Antibody replacements against a ribonuclease inhibitor-like protein from Siluroidei

Target sequence: MPAVQRLYNCGVSDEGCAALTSALRSNPSHLRELNLSDDNVGDSGVKSLPAVLENPLCKLEILGLSDCGVSDEGCAALTSALRSNPSHLRDLDLSCNNVGDSGVKCLSALKDDEHYKLQTLWV

Starting antibody Fv, numbered sequentially along each chain: VH: EVKLVESGGGLVKPGGSLKLSCAASGFTFSDFRMSWVRQSPEKRLEWVAEVTRVRGSKYYPDTVTGRFTISRDNAKNILYLEMSSLRSEDTAMYYCTRLYQERIPLRNMDYWGQGTLVTVSA VL: DILLTQSPASLSASVGETVTITCRASENIEKVLAWYQQKQGKSPQLLVYNADSLEEGVPSRFSGSGSDTQFSLKINTLQPEDFGTYYCQHGYSFPRTFGGGTKLEIK

Predicted complex (target, then binder):
Amino acid sequence: MPAVQRLYNCGVSDEGCAALTSALRSNPSHLRELNLSDDNVGDSGVKSLPAVLENPLCKLEILGLSDCGVSDEGCAALTSALRSNPSHLRDLDLSCNNVGDSGVKCLSALKDDEHYKLQTLWV
Amino acid sequence: EVKLVESGGGLVKPGGSLKLSCAASGFTFSDFRMSWVRQSPEKRLEWVAEVTRVRGSKYYPDTVTGRFTISRDNAKNILYLEMSSLRSEDTAMYYCTRLYQERIPLRNMDYWGQGTLVTVSA
Amino acid sequence: DILLTQSPASLSASVGETVTITCRASENIEKVLAWYQQKQGKSPQLLVYNADSLEEGVPSRFSGSGSDTQFSLKINTLQPEDFGTYYCQHGYSFPRTFGGGTKLEIK
Repeated sequence: MPAVQRLYNCGVSDEGCAALTSALRSNPSHLRELNLSDDNVGDSGVKSLPAVLENPLCKLEILGLSDCGVSDEGCAALTSALRSNPSHLRDLDLSCNNVGDSGVKCLSALKDDEHYKLQTLWV
Repeated sequence: EVKLVESGGGLVKPGGSLKLSCAASGFTFSDFRMSWVRQSPEKRLEWVAEVTRVRGSKYYPDTVTGRFTISRDNAKNILYLEMSSLRSEDTAMYYCTRLYQERIPLRNMDYWGQGTLVTVSA
Repeated sequence: DILLTQSPASLSASVGETVTITCRASENIEKVLAWYQQKQGKSPQLLVYNADSLEEGVPSRFSGSGSDTQFSLKINTLQPEDFGTYYCQHGYSFPRTFGGGTKLEIK
């Protein structure tokens, strides 16, 4: 099977993110890096990501969402997904977004917990 | 064949304003974050502005916040830096730079223009 | 802000020698460090990214190393075209910052 390990410069919107995640559900096991940074993803687009992230076959290590219009609402969805599949995500970039103290606190708690692979969190 | 060509520098009095331009060619401009880096007469390098590729979000260090505005025109492949309330410490060579990110959060400046000189003197 | 401290500030060496320049970060920046070379009268050029990856076209006598807070640029068998000023730079967070530079001069 051809390995699609890295996706970046996708040029997606929230609707494009939903289409991307729908496509990834059928074949998530080779993807290691997903960089949606600088795209118009929004909280709406971020909420489609759990469908892939929660899949136990998903071994994504690196997720880039810098400057994607994400708020605490999007952070809550990501936190919930990571609790459901804690073993692989290592780096999460949420810099350049509108993430408040509550979003930072929830995600930082995952980073501090030894049961999660999350090592680096940019906010 | 990436090419970045700055213009708009010159001599200006303190308190004055200038607008710098950077014409980009040889790459898909809208796929990259762009930045401005300045070099002082003492050869110190300082990152002074960054703009994201699609959303156009803008970031600055405290040294220039409120005085400098970065902007981009993706249709014309031009990056701008509007500078106001200029001070003697703003005297520098101003470089247009391209930021390449294949991995997060790596933001290296893989191409630099030749620079345009801004001199702020009474 | 993350401070990058370069050592030495200047260095004199002869063609054919091997030199090492260091960059220390005030915080852990993983491998998010780049090295630039600036020759007299020219703009900076990227040499190394991700601490140890050579930019295309850079001679193999250059090598970068390090992680976290300690980084080095090594230049084996110096050539006449290697003299100039070297800067480290991090892109780990805002603001992006540069080291103070290391001027490499002919002995």

All structures and binding outcomes here are predictions drawn from modeled interfaces, not measurements.

1. Heavy R33H replaced a CDR-H1 arginine that packed against target D38, formed a salt bridge with it and hydrogen bonded to target S66. Predicted binding was sharply reduced, and the mutant could not be placed reliably on the target. Histidine is shorter and mostly neutral, so it probably could not sustain those interactions.

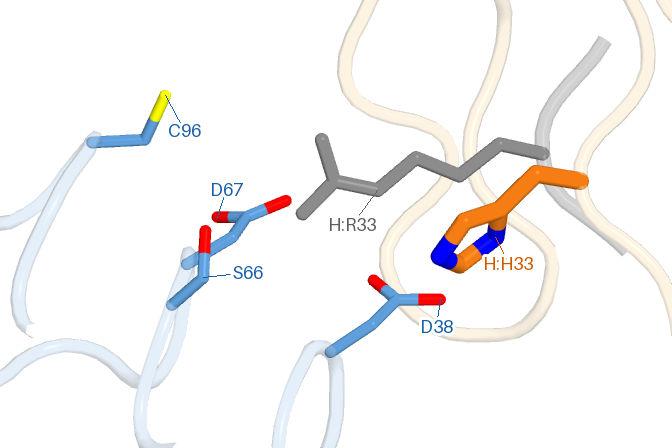
Heavy R33H near target D38 and S66, with the old side chain gray, the new one orange and target residues blue. The close-ups each come from a single predicted structure, whose polar contacts are dashed; the description keeps to bonds found in a majority of the models.

2. This mutant combined heavy R53K/R107Y with light E30Y. Heavy R53 (CDR-H2) hydrogen bonded to target S37 and D38 and formed a salt bridge with D39, heavy R107 (CDR-H3) grazed target S66 and D93, and light E30 (CDR-L1) hydrogen bonded to target T120. Predicted binding improved, making this the best design so far. Heavy K53 and light Y30 kept only packing, on target D38 and T120 respectively, while heavy Y107 packed against D38 and hydrogen bonded to it. That new contact may have outweighed the polar losses, but no replacement was tested separately.

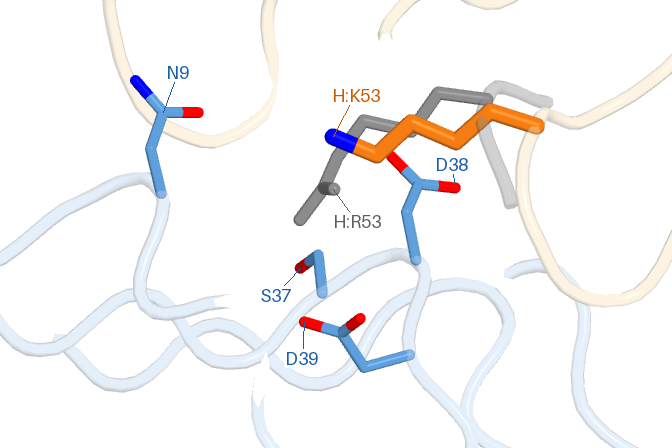
Heavy R53K beside target S37, D38 and D39.

3. Heavy R55T changed a CDR-H2 residue that formed a salt bridge with target D67, hydrogen bonded to N40 and lay along D67 to G69. The change was computed to be favorable and was kept. Heavy T55 hydrogen bonded to target D67 through both side chain and backbone, and heavy K53 gained backbone hydrogen bonds with target D38 and D67. The smaller residue seemingly let the loop seat better, which was worth more than the salt bridge.

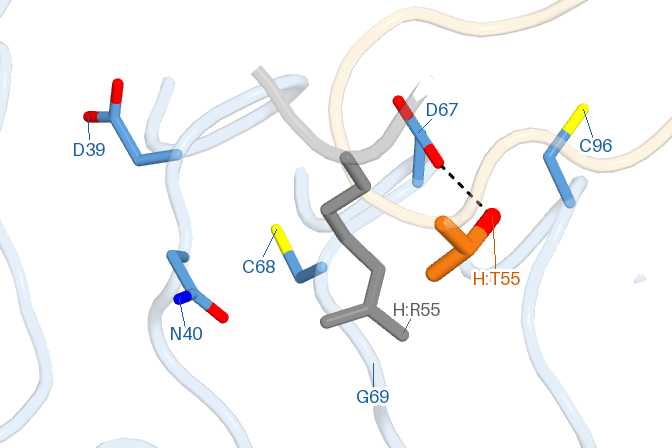
Heavy R55T with target N40, D67, C68 and G69.

4. Heavy R33H/T52H altered both the arginine paired with target D38 and a CDR-H2 threonine that hydrogen bonded to target D67 and packed on C96. Predicted binding fell far below that of the best design so far, and no dependable pose emerged. Heavy R33H had done as much alone, so little could be learned about T52H.

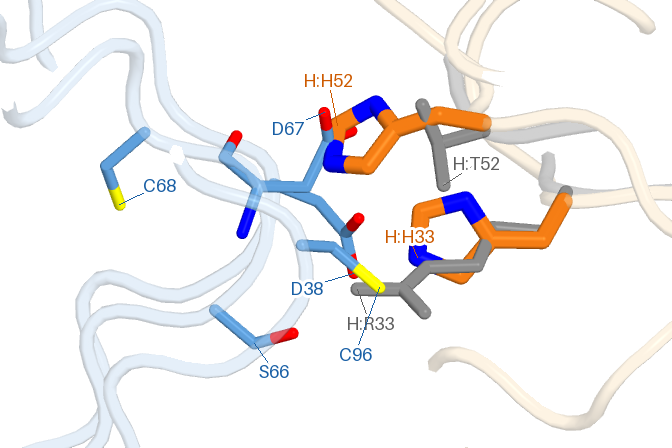
Heavy R33H/T52H near target D38, S66, D67 and C96.

5. Heavy I104L changed a CDR-H3 residue that rested on target strand residues Y8, N35, I62, G64 and D93, with its backbone hydrogen bonded to Y8. Predicted binding was reduced. Leucine kept most of the packing but lost target N35 and the hydrogen bond. Since the two side chains are isomers, shape probably mattered here as well as hydrophobicity.

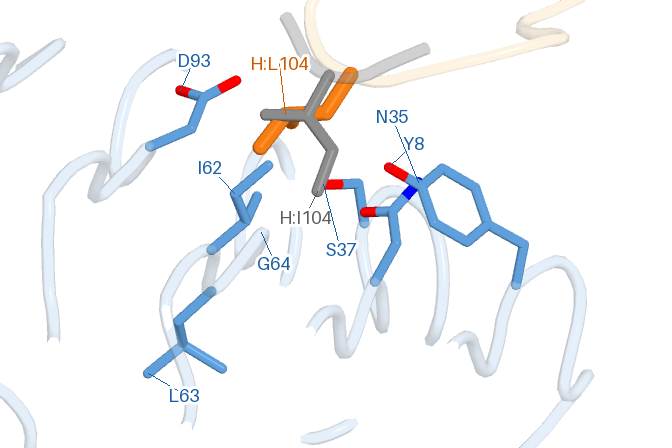
Heavy I104L against target Y8, N35, I62, G64 and D93.

6. Heavy T55P/Y59S came with light F94Y. Heavy T55 hydrogen bonded to target D67, while heavy Y59 (CDR-H2) and light F94 (CDR-L3) both packed on target C96. The combination was computed to be strongly unfavorable. Light Y94 still met C96, but heavy S59 scarcely reached it, heavy P55 merely packed on D67, and heavy K53 lost its hydrogen bonds. Proline has neither a backbone NH nor a hydroxyl, making it a plausible contributor alongside the thinner cover on C96.

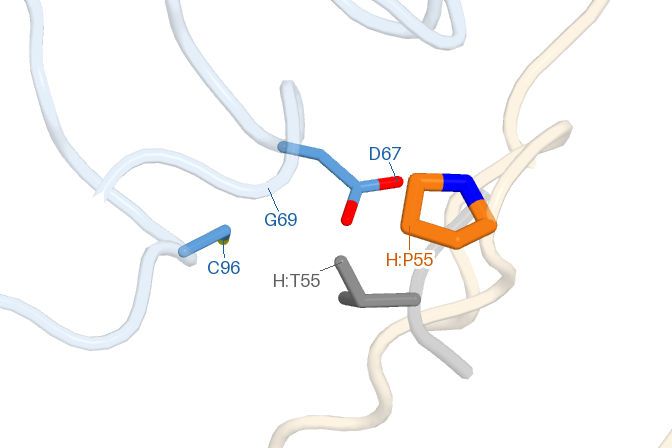
Heavy T55P near target D67, G69 and C96.

7. Heavy R33Y/Y59K and light Y30Q changed, respectively, the salt bridge partner of target D38, a ring on target C96 and a ring skimming target Q119 and T120. There was a large reduction in predicted binding. The pose shifted, with heavy Y33 packing on D38 and hydrogen bonding to target D67, heavy K59 making little contact and light Q30 packing on T120. Losing the charge at heavy 33 would fit the first mutant, though the other replacements may have contributed.

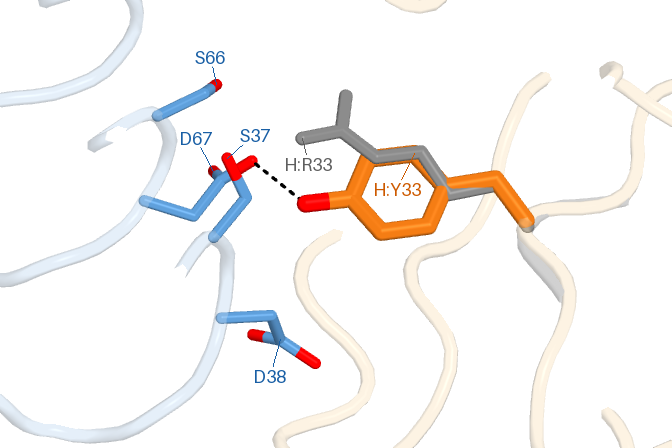
Heavy R33Y among target D38, S66 and D67.

8. Heavy V54N was paired with light Y92F. Heavy V54 (CDR-H2) nestled among target D38, D39, N40 and D67, and light Y92 (CDR-L3) packed on target W122 and made a backbone hydrogen bond to it. Predicted binding was greatly reduced. Heavy N54 hydrogen bonded to D38 and D39 but gave up valine's packing and its backbone bond to D67, while light F92 kept only packing. The new polar contacts apparently could not repay the combined losses.

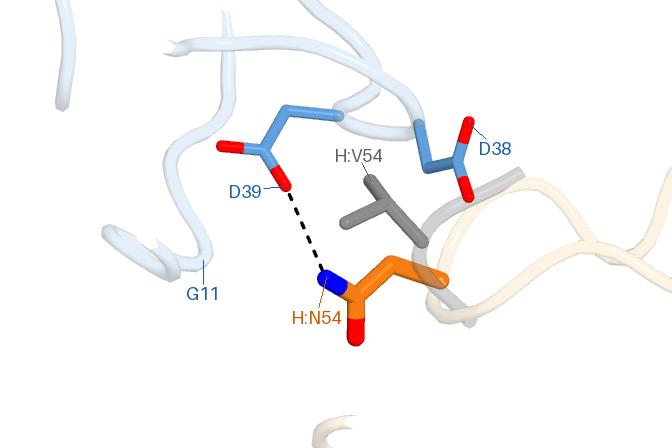
Heavy V54N beside target D38 and D39.

9. Heavy V54M/Y100R/P105V changed that same valine and two CDR-H3 residues, of which Y100 brushed target N9 and P105 packed on target W122. This was computed to be highly unfavorable. Heavy M54 and V105 preserved the old contacts, and heavy R100 made no lasting ones. However, the hydrogen bonds from heavy Q101 to target N35 and from heavy I104 to target Y8 disappeared, hinting at a disturbed CDR-H3.

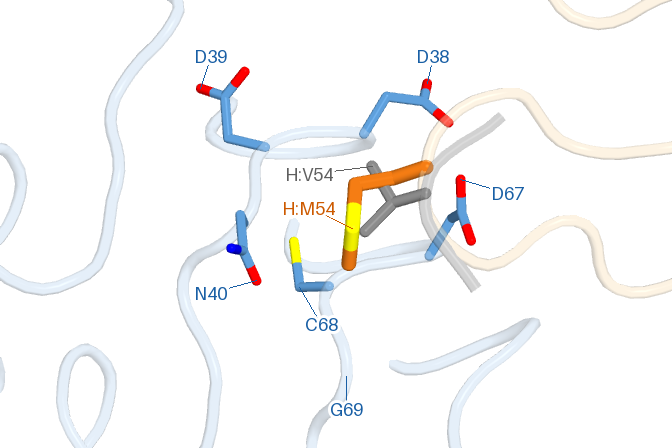
Heavy V54M with target D38, D39, N40 and D67.

10. Heavy T52I replaced the threonine that hydrogen bonded to target D67 and packed on D67 and C96. Predicted binding dropped steeply, and isoleucine retained only the packing on D67. Putting a larger hydrocarbon in place of a hydroxyl likely left the carboxylate partly buried and short of a partner.

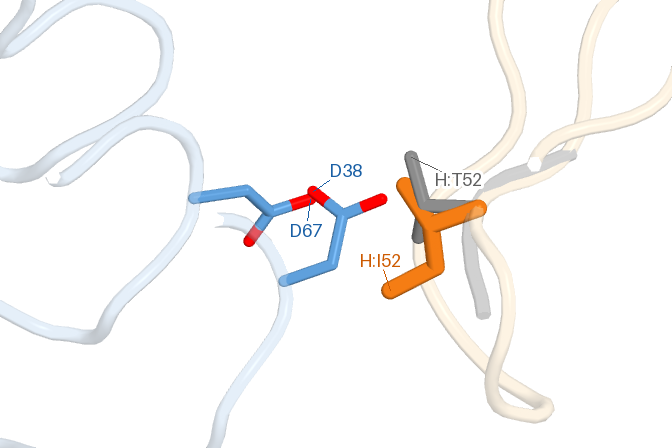
Heavy T52I near target D38 and D67.

11. Heavy Y100N changed only the tyrosine that brushed target N9. Predicted binding was reduced by a wide margin. Asparagine had no persistent target contact, and heavy Q101 and I104 again lost their hydrogen bonds. So faint a contact could hardly explain this, and the ring more likely supported the shape of CDR-H3.

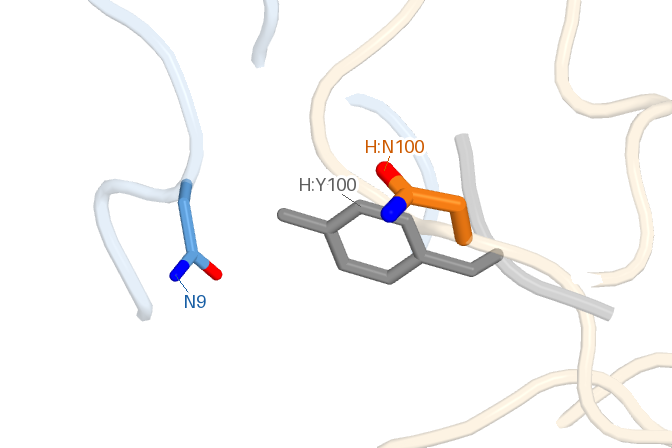
Heavy Y100N near target N9.

12. Heavy R103E/I104F changed a CDR-H3 arginine lying close to the like-charged target R6, along with the isoleucine on the target strands. The pair improved predicted binding and became the best design so far. Heavy E103 only skimmed target R6 and Y8. Heavy F104 left target N35 but kept the backbone bond to Y8 and extended its packing to D91 and W122. Relief of repulsion and broader packing were both plausible causes, and their shares could not be separated.

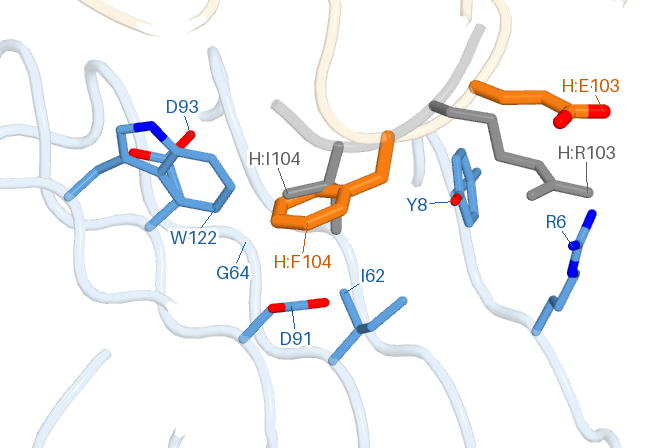
Heavy R103E/I104F facing target R6, Y8, I62, D91, D93 and W122.

13. Heavy Y59M came with light S53N/E55A. The tyrosine packed on target C96, while the two CDR-L2 residues had no regular target contact. Predicted binding was essentially unchanged, and the mutant was not kept. Methionine still packed on C96, the light replacements stayed clear of the target, and heavy E103 gained a salt bridge with target R6. A sizable nonpolar side chain seemed sufficient at heavy 59.

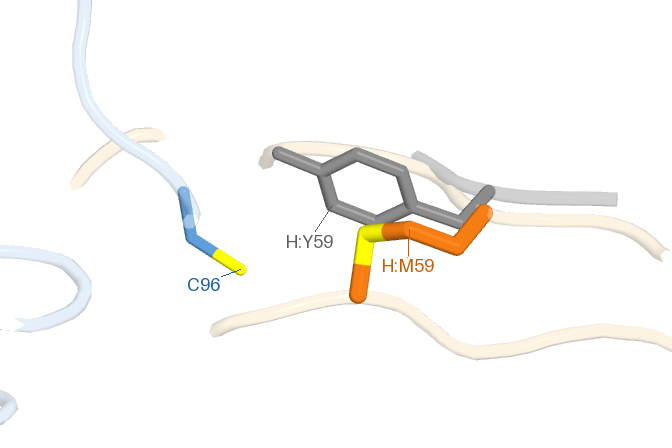
Heavy Y59M beside target C96.

14. Heavy E102L and light G91L changed a CDR-H3 residue at the fringe of target Y8 and a CDR-L3 glycine with no stable target contact. The pair was computed to be unfavorable. Neither leucine added contacts, and light Y30 lost its packing on target Q119, although heavy E103 paired with target R6. These contacts offered no clear explanation.

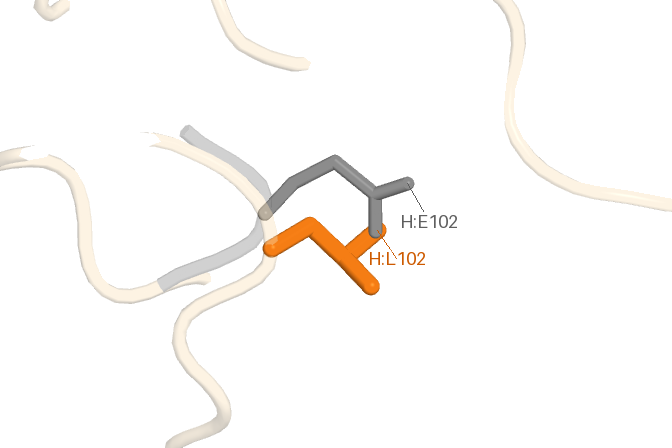
Heavy E102L, with no target residue close enough to draw.

15. Heavy Y100L/Q101S was combined with light Y30H. Heavy Y100 brushed target N9, heavy Q101 hydrogen bonded to target N35, and light Y30 packed on target Q119. Predicted binding was much reduced. Heavy L100 and light H30 held no contacts, heavy S101 no longer reached N35, and heavy F104 lost its bond to target Y8. This echoed the earlier changes at heavy 100, though all three replacements may have mattered.

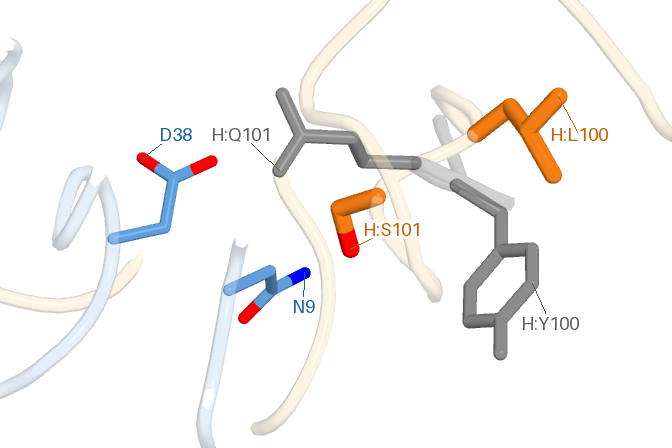
Heavy Y100L/Q101S near target N9 and D38.

16. Heavy Y59W/Y100D/F104M replaced the rings on target C96, near target N9 and across the target strands. The mutant was computed to be very unfavorable, with no trustworthy pose from which to read contacts. Removing heavy Y100 was a likely contributor, given its earlier behavior.

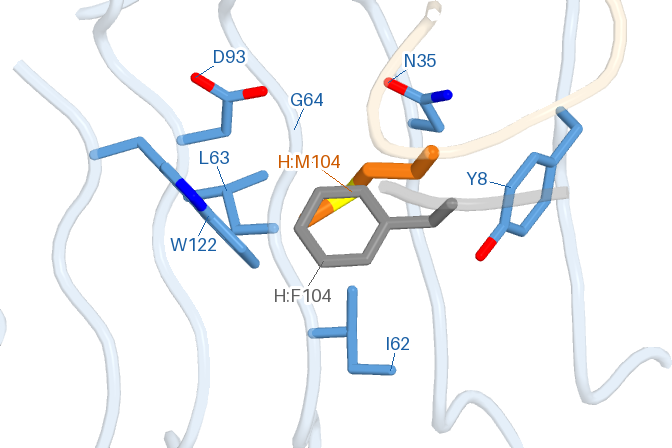
Heavy F104M with target Y8, I62, G64, D93 and W122.

17. Heavy E102L alone changed the glutamate at the fringe of target Y8. It left predicted binding about the same and was not carried forward. Leucine was just as peripheral, which pointed to light G91L as the likely liability in mutant 14, perhaps because that site had no room for a side chain.

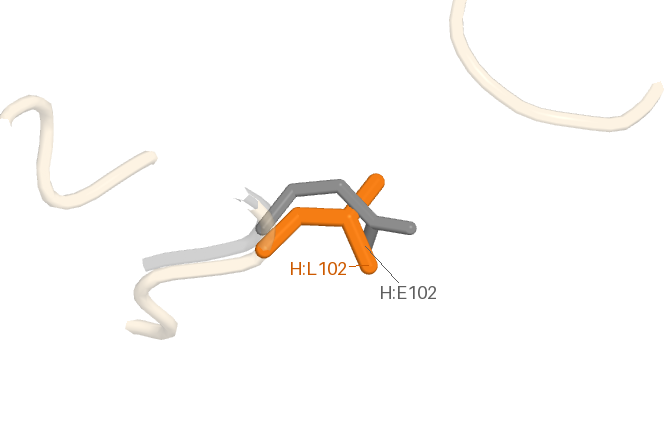
Heavy E102L, shown without target residues because none lies close enough.

The best design overall was mutant 12, carrying heavy R53K/R55T/R103E/I104F/R107Y and light E30Y. Its modeled interface was confident, and its predicted binding was greatly improved over the start.

Final sequence: VH: EVKLVESGGGLVKPGGSLKLSCAASGFTFSDFRMSWVRQSPEKRLEWVAEVTKVTGSKYYPDTVTGRFTISRDNAKNILYLEMSSLRSEDTAMYYCTRLYQEEFPLYNMDYWGQGTLVTVSA VL: DILLTQSPASLSASVGETVTITCRASENIYKVLAWYQQKQGKSPQLLVYNADSLEEGVPSRFSGSGSDTQFSLKINTLQPEDFGTYYCQHGYSFPRTFGGGTKLEIK

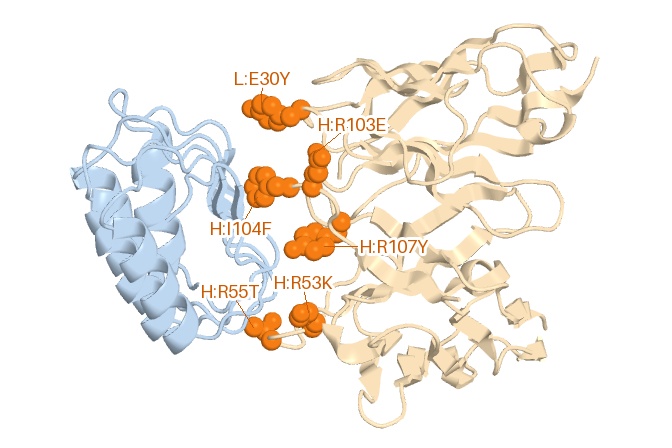
The final complex, with the target pale blue, the antibody pale orange and side chains that differ from the start as orange spheres.

For this target, the predictions favored well-placed hydrogen bond donors at the acidic loops. Target D38 was met by arginine at heavy 33 and tyrosine at heavy 107, and target D67 by small hydroxyl side chains at heavy 52 and 55, with heavy K53 and V54 fitted between the loops. Extra positive charge was not automatically helpful.

Elsewhere they favored nonpolar cover: phenylalanine at heavy 104 across the target strands, heavy P105 and light Y92 on target W122, and light F94 with tyrosine or methionine at heavy 59 on target C96. Heavy Q101 supplied an amide for target N35, and heavy Y100 appeared to need its ring despite minimal contact.

The predictions argued against histidine at heavy 33, isoleucine at heavy 52, leucine at heavy 104 and replacing heavy Y100. On less direct evidence, they also disfavored proline at heavy 55, a positive charge facing target R6 and bulk at light 91.